# Shaping a nanobody against a PilZ domain-containing protein

The target is a PilZ domain-containing protein from Bacillales.

Target sequence: MADIPTLQPFLNDSKLQRGGMLQMQISKQGQAPIPIIVEHAKAGYLVVSYEANTTENLQILGSHVRVRWENDASVHTVEMEVVQEQTVWPIKLLGLIPLSVSVEIALRGRQEPIAPDFIIQVPYKVMGARPSEERGEGVLLKFSPTRLVIGTDGYVAKGDFVNLSFSIPHFKQEIVGMGKVVEKNFEDSKALIELIFTDISKQNHEWIKKYYKMLQETASS

Starting nanobody, numbered sequentially like the target: QVQLQESGGGLVQPGGSLRLSCAASGFTVSDQRMYWVRQAPEKGLEWVSTIRYNGGKIYYKDSVKGRFTVSRDNAKNTLYLQMNSLKPEDAAQYYCATVIEDPNLKEYRGQGTQVTVSS

The two are predicted to dock like this:
């Protein structure tokens, strides 16, 4: 895994598409976060805009800012440096580069992971890995709408981002997405990794919610 | 290659009207924020109007609001500035511009078209 800060794991997030609304706060100035609009996002940079009258007296070029957004699964915080600004009054444009990335589980409506009713294999690829190394396969042990727990023998560490896929047999649907390893534990000499989704389509997320709900209903009978 | 070319300037009497055009190439005008600026002799550039992409909000300098209207023709990849009720203080070289949204935030501006308002 490369340690270089990047937006790559999030580029398919609807909030990072043109027009997406994020929150930005200048570090160490104590001002409230302001809404900003995504103009263009790439792995190595983010261009955003906002109305200039919302940030009177800001000294922004060269500053570090905290950019934050939330999807159904995750809260994202990216420390970024302002490397360029341009004003097309009343709009200010900023060019930002990432300095560090933090991803946390979204805490709306906690739901305990539950076991699937089929053996479900989860092939995955560790992002930033050398081509010959970073593929693995695990078994889905538990899940919720926001988390997966996977038993695996593959090399993967806390903090890694992984591309993953698995099939839900009941719906004949393949789920594809990006996850972040938030914990790694061991049971019975197998690694257990806990992932949260950092990038997953709305449709795929709805299939996971549907499966979870189906299993909850079955278990209560 | 991004290029912008203004046209439609000319001489007009106070109270008259002109329609400026800004032909764009190398990008799609509906996908970019576009703006008009003007420069009178021995003055700095003055912002006039901004139009956001995809039918977004249009902004006008207070002194031209109600008199000037920005529009675009996507089929011709052209931005327009309709100027009505022209005043002597509107006389200037008018430019259209855009900023390309990469981290360099480079501005592209045409060579301008002259608007003269004479009594």
């Amino acid at each position: 895994m490369a340690d270089i800060p990047t937006l790559q794991p999030f580029l398919n997030d609807s909030k990072l598409q043109r027009g997406g609304m994020l929150q930005m706060q200048i570090s160490k100035q104590g001002q409230a976060p302001i809404p900003i609009i995504v103009e263009h996002a790439k792995a190595g940079y983010l261009v955003v805009s906002y109305e200039a009258n919302t940030t009177e007296n800001l000294q922004i070029l060269g500053s570090h800012v905290r950019v934050r957004w939330e999807n159904d699964a995750s809260v994202h915080t990216v420390e970024m440096e302002v490397v360029q600004e341009q004003t097309v009054w009343p709009i200010k444009l900023l060019g930002l580069i990432p300095l560090s990335v933090s991803v946390e589980i979204a805490l709306r409506g906690r739901q305990e992971p539950i076991a699937p009713d089929f053996i479900i294999q989860v092939p995955y690829k560790v992002m930033g890995a050398r081509p010959s190394e970073e593929r693995g396969e695990g078994v889905l042990l538990k899940f919720s709408p926001t988390r997966l727990v996977i038993g695996t023998d593959g090399y993967v560490a806390k903090g890694d981002f992984v591309n993953l896929s698995f099939s839900i047999p009941h719906f004949k649907q393949e789920i594809v997405g990006m996850g972040k390893v938030v914990e790694k534990n061991f049971e019975d000499s197998k690694a257990l990794i806990e992932l949260i989704f950092t990038d997953i389509s709305k449709q795929n997320h709805e299939w996971i919610k549907k499966y979870y709900k189906m299993l909850q209903e079955t278990a209560s009978s | 290659q991004v290029q912008l070319q203004e046209s439609g300037g000319g001489l007009v009497q106070p109270g008259g009207s002109l329609r400026l055009s800004c032909a764009a190439s190398g990008f799609t005008v509906s996908d970019q924020r576009m703006y008009w600026v003007r420069q009178a002799p021995e003055k700095g550039l003055e912002w006039v109007s901004t139009i956001r992409y995809n039918g977004g909000k249009i902004y006008y300098k207070d002194s031209v609001k109600g008199r000037f209207t920005v529009s675009r023709d996507n089929a011709k990849n052209t931005l327009y500035l309709q100027m009505n009720s022209l005043k002597p203080e509107d006389a200037a070289q008018y430019y259209c511009a855009t900023v390309i949204e990469d981290p360099n935030l480079k501005e592209y501006r045409g060579q301008g078209t002259q608007v003269t308002v004479s009594s």

Every structure and binding outcome here is computed rather than measured.

## N104S

Problem: The binder's Asn104, in the CDR3 loop, only grazes target Gln84. Does N104S compromise predicted binding?

Solution: No, it improves it, and this candidate becomes the working design. Ser104 also just brushes Gln84, while binder Asp102 now rests against target Tyr45. The benefit may come indirectly, through the loop's shape.

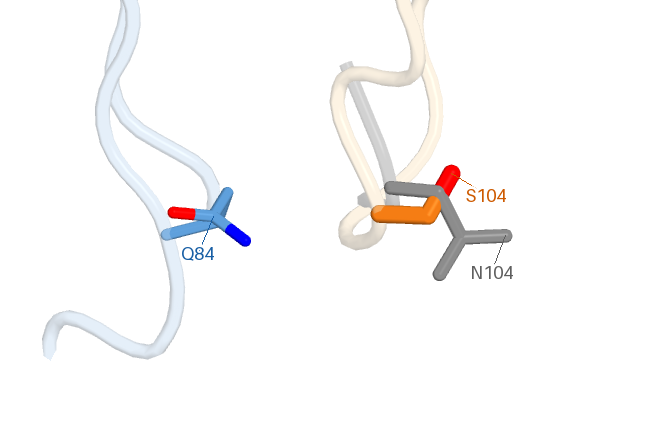
N104S beside target Gln84, with the old side chain gray, the new one orange and target residues blue. Dashes in these pictures mark polar contacts in a single prediction; the text follows the consensus of the predictions, so the two can differ.

## P103Y

Problem: CDR3 Pro103 lies against target Tyr45. How does P103Y alter the interaction?

Solution: The predicted interaction is diminished, so proline stays. Tyr103 keeps that contact and adds a backbone hydrogen bond, but binder Asp102 leaves Tyr45 and binder Glu101 loses its backbone bond to target His40. The large ring probably displaces its neighbors.

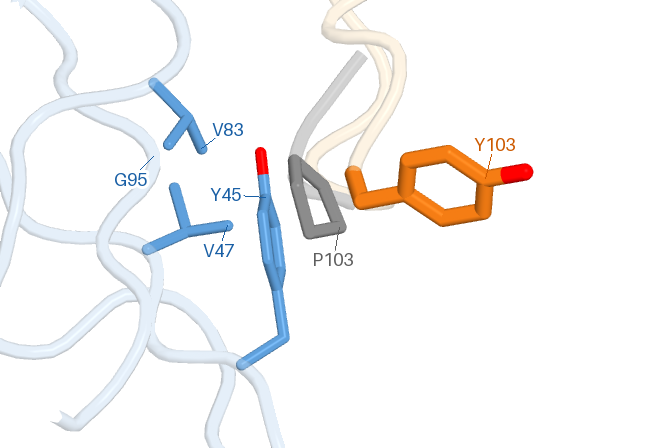
P103Y with target Tyr45, Val47, Val83 and Gly95.

## Y53D, D102W and L105R

Problem: CDR2 Tyr53 contacts target Arg18 and Glu39. In CDR3, Asp102 touches target Tyr45, and Leu105 lies across target strand residues Gln84, Glu85, Gln86, Leu93 and Leu94. What happens to predicted affinity with Y53D, D102W and L105R together?

Solution: It falls sharply, and none is kept. The binder cannot be placed reliably. A charge in leucine's snug site is a plausible cause, but the three effects cannot be separated.

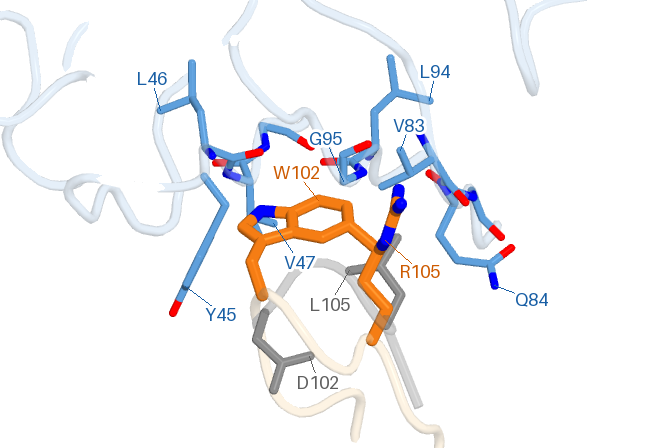
L105R and D102W laid onto the earlier design's pose, near target Tyr45, Gln84 and Leu94.

## R33E

Problem: CDR1 Arg33 forms a salt bridge with target Glu39. Before ordering R33E, should we expect it to hurt binding?

Solution: No, it is predicted to be essentially neutral, and Arg33 stays. Glu33 puts a like charge near Glu39, but binder Arg52 and Tyr59 gain hydrogen bonds to target Ser49 and Glu51, which may compensate.

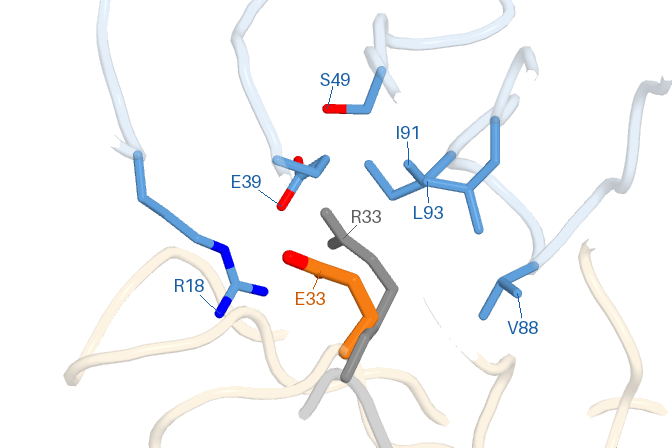
R33E with target Glu39, Ser49, Val88 and Ile91.

## L105V

Problem: Besides spanning two target strands, binder Leu105 makes a backbone hydrogen bond to target Gln86. Does L105V compromise predicted binding?

Solution: Yes, severely, so leucine stays. No dependable binding geometry emerges. Valine is also hydrophobic, but it is shorter and branches next to the backbone, a shape that may fit poorly here.

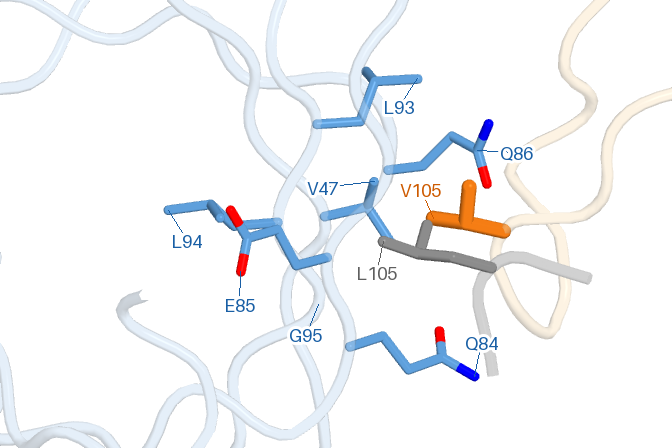
L105V with target Gln84, Gln86, Leu93 and Leu94.

## R33N, E101Y and L105Y

Problem: Binder Arg33 and Glu101 form salt bridges with target Glu39 and Arg18, respectively, while binder Leu105 sits against the strands. State how R33N, E101Y and L105Y together alter the interaction.

Solution: The predicted interaction is greatly diminished, and the candidate is dropped. Its placement is too uncertain to show contacts, and no single change can be blamed from this result.

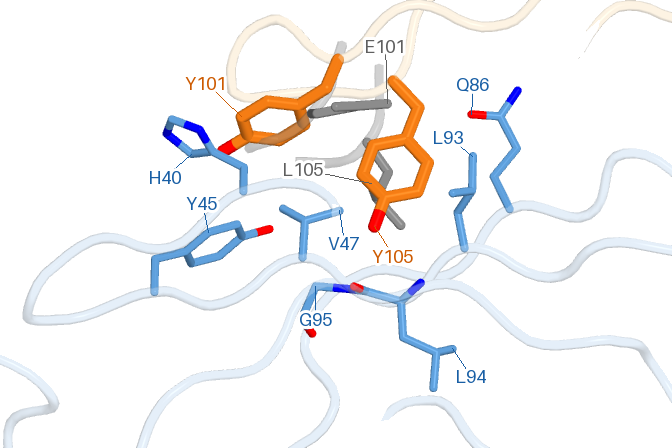
L105Y and E101Y with target His40, Tyr45, Gln86 and Leu93.

## L105Y

Problem: Binder Leu105 touches target Gln84 through Gln86, Leu93 and Leu94. Describe the effect of L105Y alone on predicted affinity.

Solution: It falls steeply, and leucine remains. Again there is no trustworthy complex, so this change alone could account for the previous result. The long, polar-tipped ring probably does not fit.

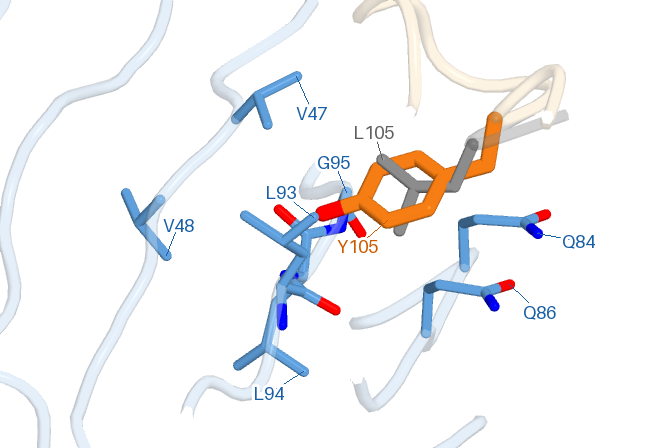
L105Y with target Val47, Gln84, Gln86 and Leu93.

## P103I

Problem: Binder Pro103 leans only on target Tyr45. Before P103I goes on the order sheet, is it expected to hurt binding?

Solution: No, it is predicted to help, and it joins the working design. Ile103 keeps Tyr45 and also reaches target Val83 and Gly95, likely covering this nonpolar patch more fully.

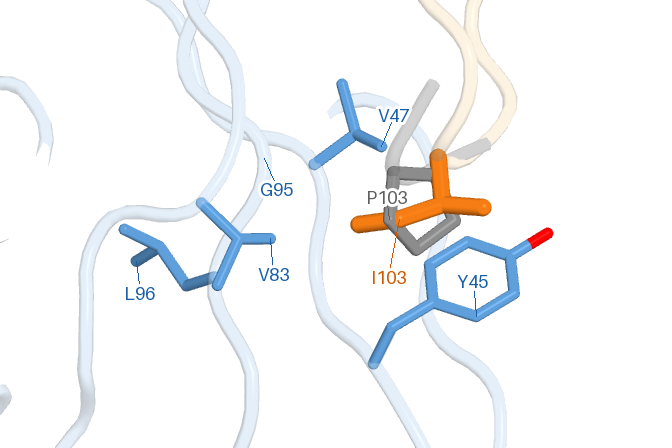
P103I with target Tyr45, Val83 and Gly95.

## E101D alongside Arg33

Problem: CDR3 Glu101 pairs with target Arg18, touches target Glu39 and Leu93, and makes a backbone hydrogen bond to target His40. Does E101D compromise predicted binding?

Solution: No, it roughly matches the working design, which keeps Glu101. The shorter Asp101 loses packing but retains the salt bridge, the backbone bond and the like charge near Glu39, perhaps explaining the tie.

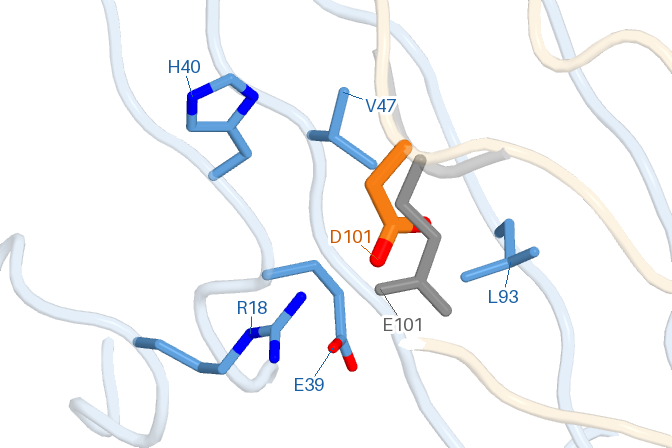
E101D with target Arg18, Glu39 and His40.

## D102Y

Problem: Binder Asp102 now only skims target His40, Tyr45 and Val47. How does D102Y alter the interaction?

Solution: The modelled interaction is much weaker, so aspartate stays. Tyr102 settles against His40, but binder Glu101 loses its bond there, and binder Ile103 leaves target Tyr45 and Val83. The ring seems to gain its contact at its neighbors' expense.

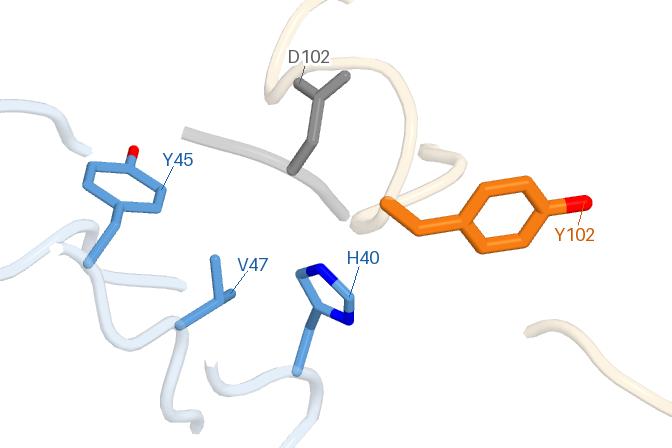
D102Y with target His40, Tyr45 and Val47.

## R33L

Problem: Binder Arg33 pairs with target Glu39, hydrogen-bonds to target Ser49 and touches target Ile91. What does R33L do to predicted affinity?

Solution: It rises, and Leu33 is carried forward. Leucine nestles against target Val88 and Ile91, while CDR2 Arg52 takes over the bonds to Glu39 and Ser49. The binder apparently gains hydrophobic packing without sacrificing those polar partners.

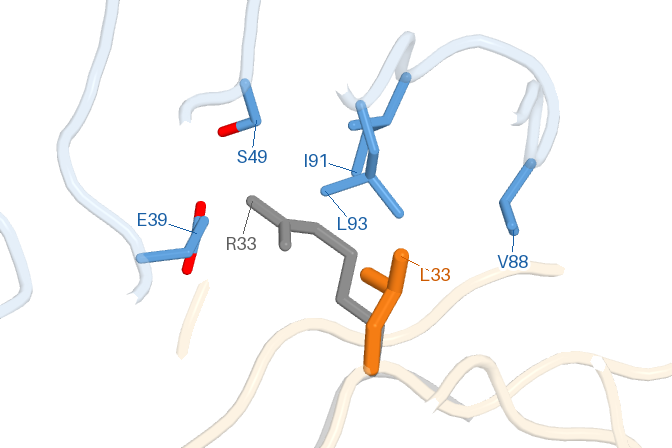
R33L with target Glu39, Ser49, Val88 and Ile91.

## E101D alongside Leu33

Problem: Binder Glu101 still contacts target Arg18, Glu39 and His40. If we order E101D in this background, should we expect binding to suffer?

Solution: No, the prediction is essentially neutral, and Glu101 stays. Asp101 holds on to His40 but loses both the Arg18 salt bridge and the close approach to Glu39. The lost attraction and relieved repulsion may cancel.

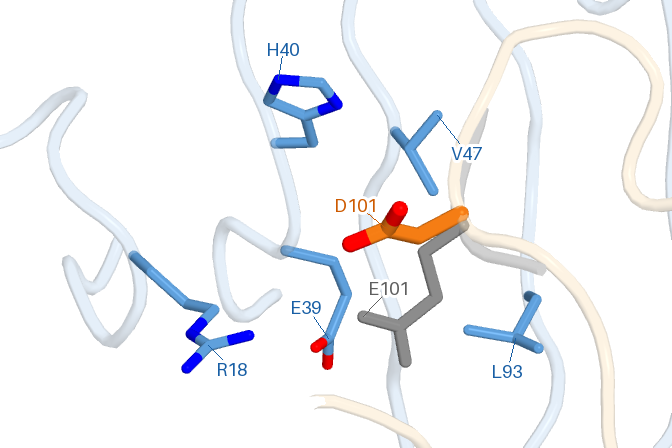
E101D with target Arg18, Glu39, His40 and Leu93.

## L105A

Problem: Binder Leu105 contacts both target strands and hydrogen-bonds to target Gln86. Does L105A compromise predicted binding?

Solution: Yes, and it is set aside. Ala105 touches only target Gln84 and Gln86, without the hydrogen bond, probably leaving the site underfilled. Yet alanine costs less than valine, suggesting that shape matters as well as size.

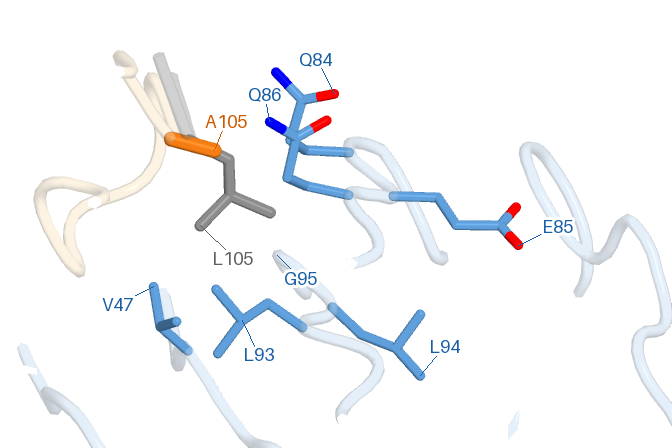
L105A with target Gln84, Gln86, Leu93 and Leu94.

## V99I, E101L and I103P

Problem: In CDR3, Val99 touches target Gln86, Val88 and Leu93; Glu101 meets target Arg18, Glu39 and His40; and Ile103 covers target Tyr45, Val83 and Gly95. State how V99I, E101L and I103P together alter the interaction.

Solution: The predicted interaction is enhanced, and all three enter the working design. Ile99 keeps the same partners, Leu101 rests on Glu39, and Pro103 retains only Tyr45. Extra bulk at 99 or the removal of an acid beside Glu39 could help, but neither is tested alone.

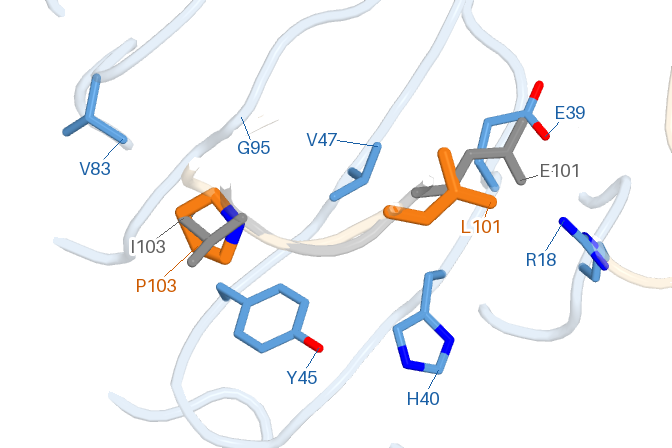
E101L and I103P with target Arg18, Glu39, Tyr45 and Val83.

## D102W

Problem: Binder Asp102 again lies against target Tyr45. Describe the effect of D102W on predicted affinity.

Solution: It falls, so aspartate remains. Trp102 spreads over target His40, Lys42 and Tyr45, but binder Pro103 loses Tyr45 and binder Leu105 loses target Glu85. As with tyrosine, bulk here appears to unseat the surrounding loop.

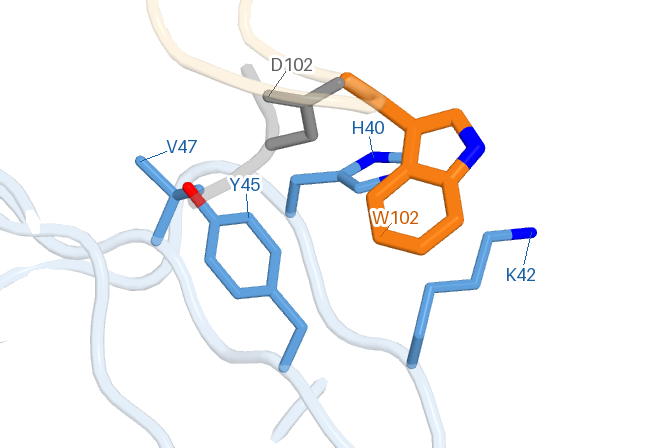
D102W with target His40, Lys42 and Tyr45.

## L105F

Problem: Binder Leu105 now touches target Val47 along with its other strand partners. Before we order L105F, is it expected to hurt binding?

Solution: Yes, predicted binding suffers, and leucine is kept. Phe105 preserves most of the packing but loses target Glu85 and the backbone bond to target Gln86. Lacking tyrosine's hydroxyl may make the ring more tolerable, though still an awkward fit.

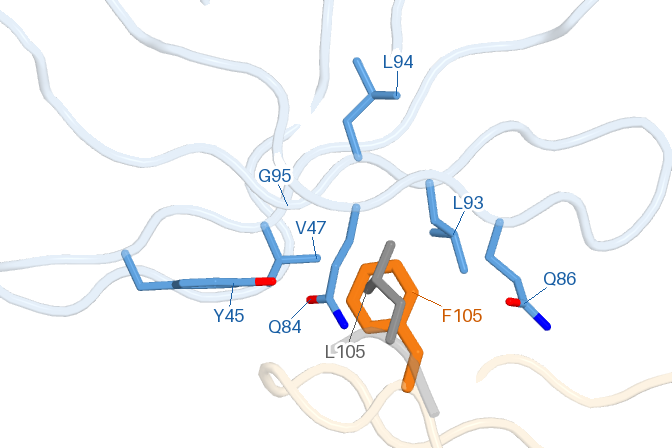
L105F with target Val47, Gln84, Gln86 and Leu93.

## L101I

Problem: Binder Leu101 rests on target Glu39. Does L101I compromise predicted binding?

Solution: Yes, greatly, so Leu101 stays. Ile101 adds target Val47 and Leu93, which binder Leu105 and Leu33 respectively lose, and binder Asp102 leaves target Tyr45. Branching near the backbone may crowd these neighbors, though the contacts do not explain so large a drop.

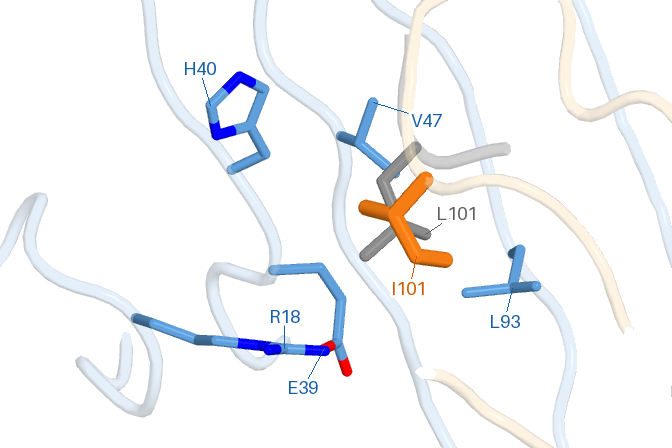
L101I with target Glu39, Val47 and Leu93.

## Y35R

Problem: CDR1 Tyr35 sits against target Val88. How does Y35R alter the interaction?

Solution: The predicted interaction is diminished, and tyrosine is retained. Arg35 still reaches Val88, but binder Ile99 loses target Gln86. A flexible, charged side chain is probably a poorer partner for valine than an aromatic ring.

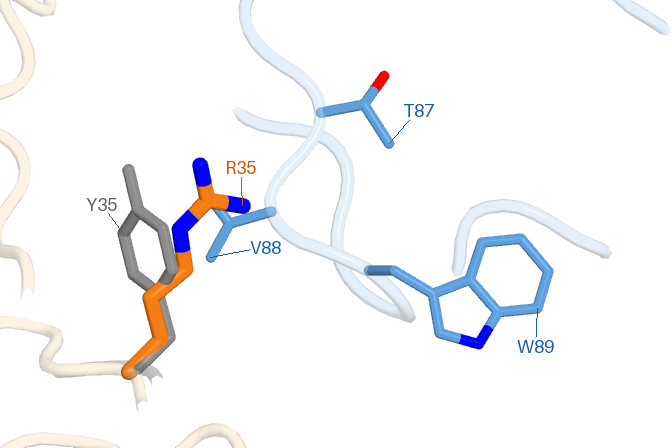
Y35R with target Thr87, Val88 and Trp89.

## What this target wants from a binder

The best design carries R33L, V99I, E101L and N104S. Its interface is modelled with confidence, and its predicted binding is far better than the starting nanobody's.

Final sequence: QVQLQESGGGLVQPGGSLRLSCAASGFTVSDQLMYWVRQAPEKGLEWVSTIRYNGGKIYYKDSVKGRFTVSRDNAKNTLYLQMNSLKPEDAAQYYCATIILDPSLKEYRGQGTQVTVSS

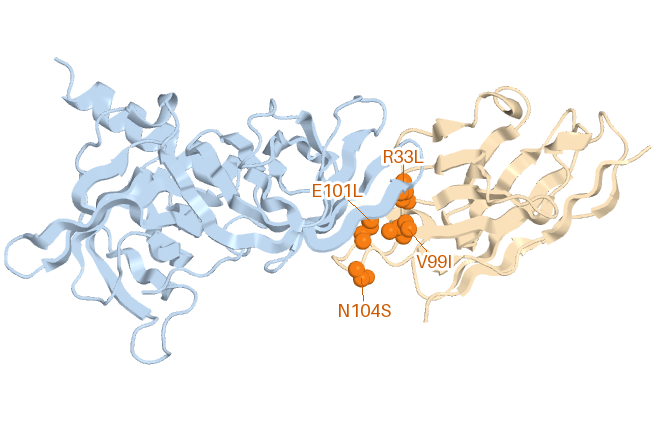
The final complex, with the target pale blue, the binder pale orange and side chains that differ from the start as orange spheres.

The predictions favor well-fitted hydrophobic side chains across the target's strands. Binder position 105 is the clearest case: leucine contacts target Val47, Gln84 through Gln86, Leu93 and Leu94, and every replacement tried fares worse. Binder Leu33, Tyr35 and Ile99 gather around target Val88. Position 101 can do without an acid, but strongly prefers leucine to isoleucine.

Around this core, binder Arg52 bonds to target Glu39 and Ser49, and binder Tyr59 to target Glu51. Binder Trp47 and Thr50 hold the backbone of target Trp89, while binder Asp31 and Tyr53 meet target Arg18. None of these is changed alone, so their importance is inferred from the modelled structure.

Elsewhere in CDR3, the predictions favor compact residues: aspartate at 102, proline or isoleucine at 103, and serine at 104. They disfavor aromatic rings at 102, 103 and 105, shorter side chains at 105, and arginine at 35. Above all, they suggest judging a new contact together with what it costs the residues around it.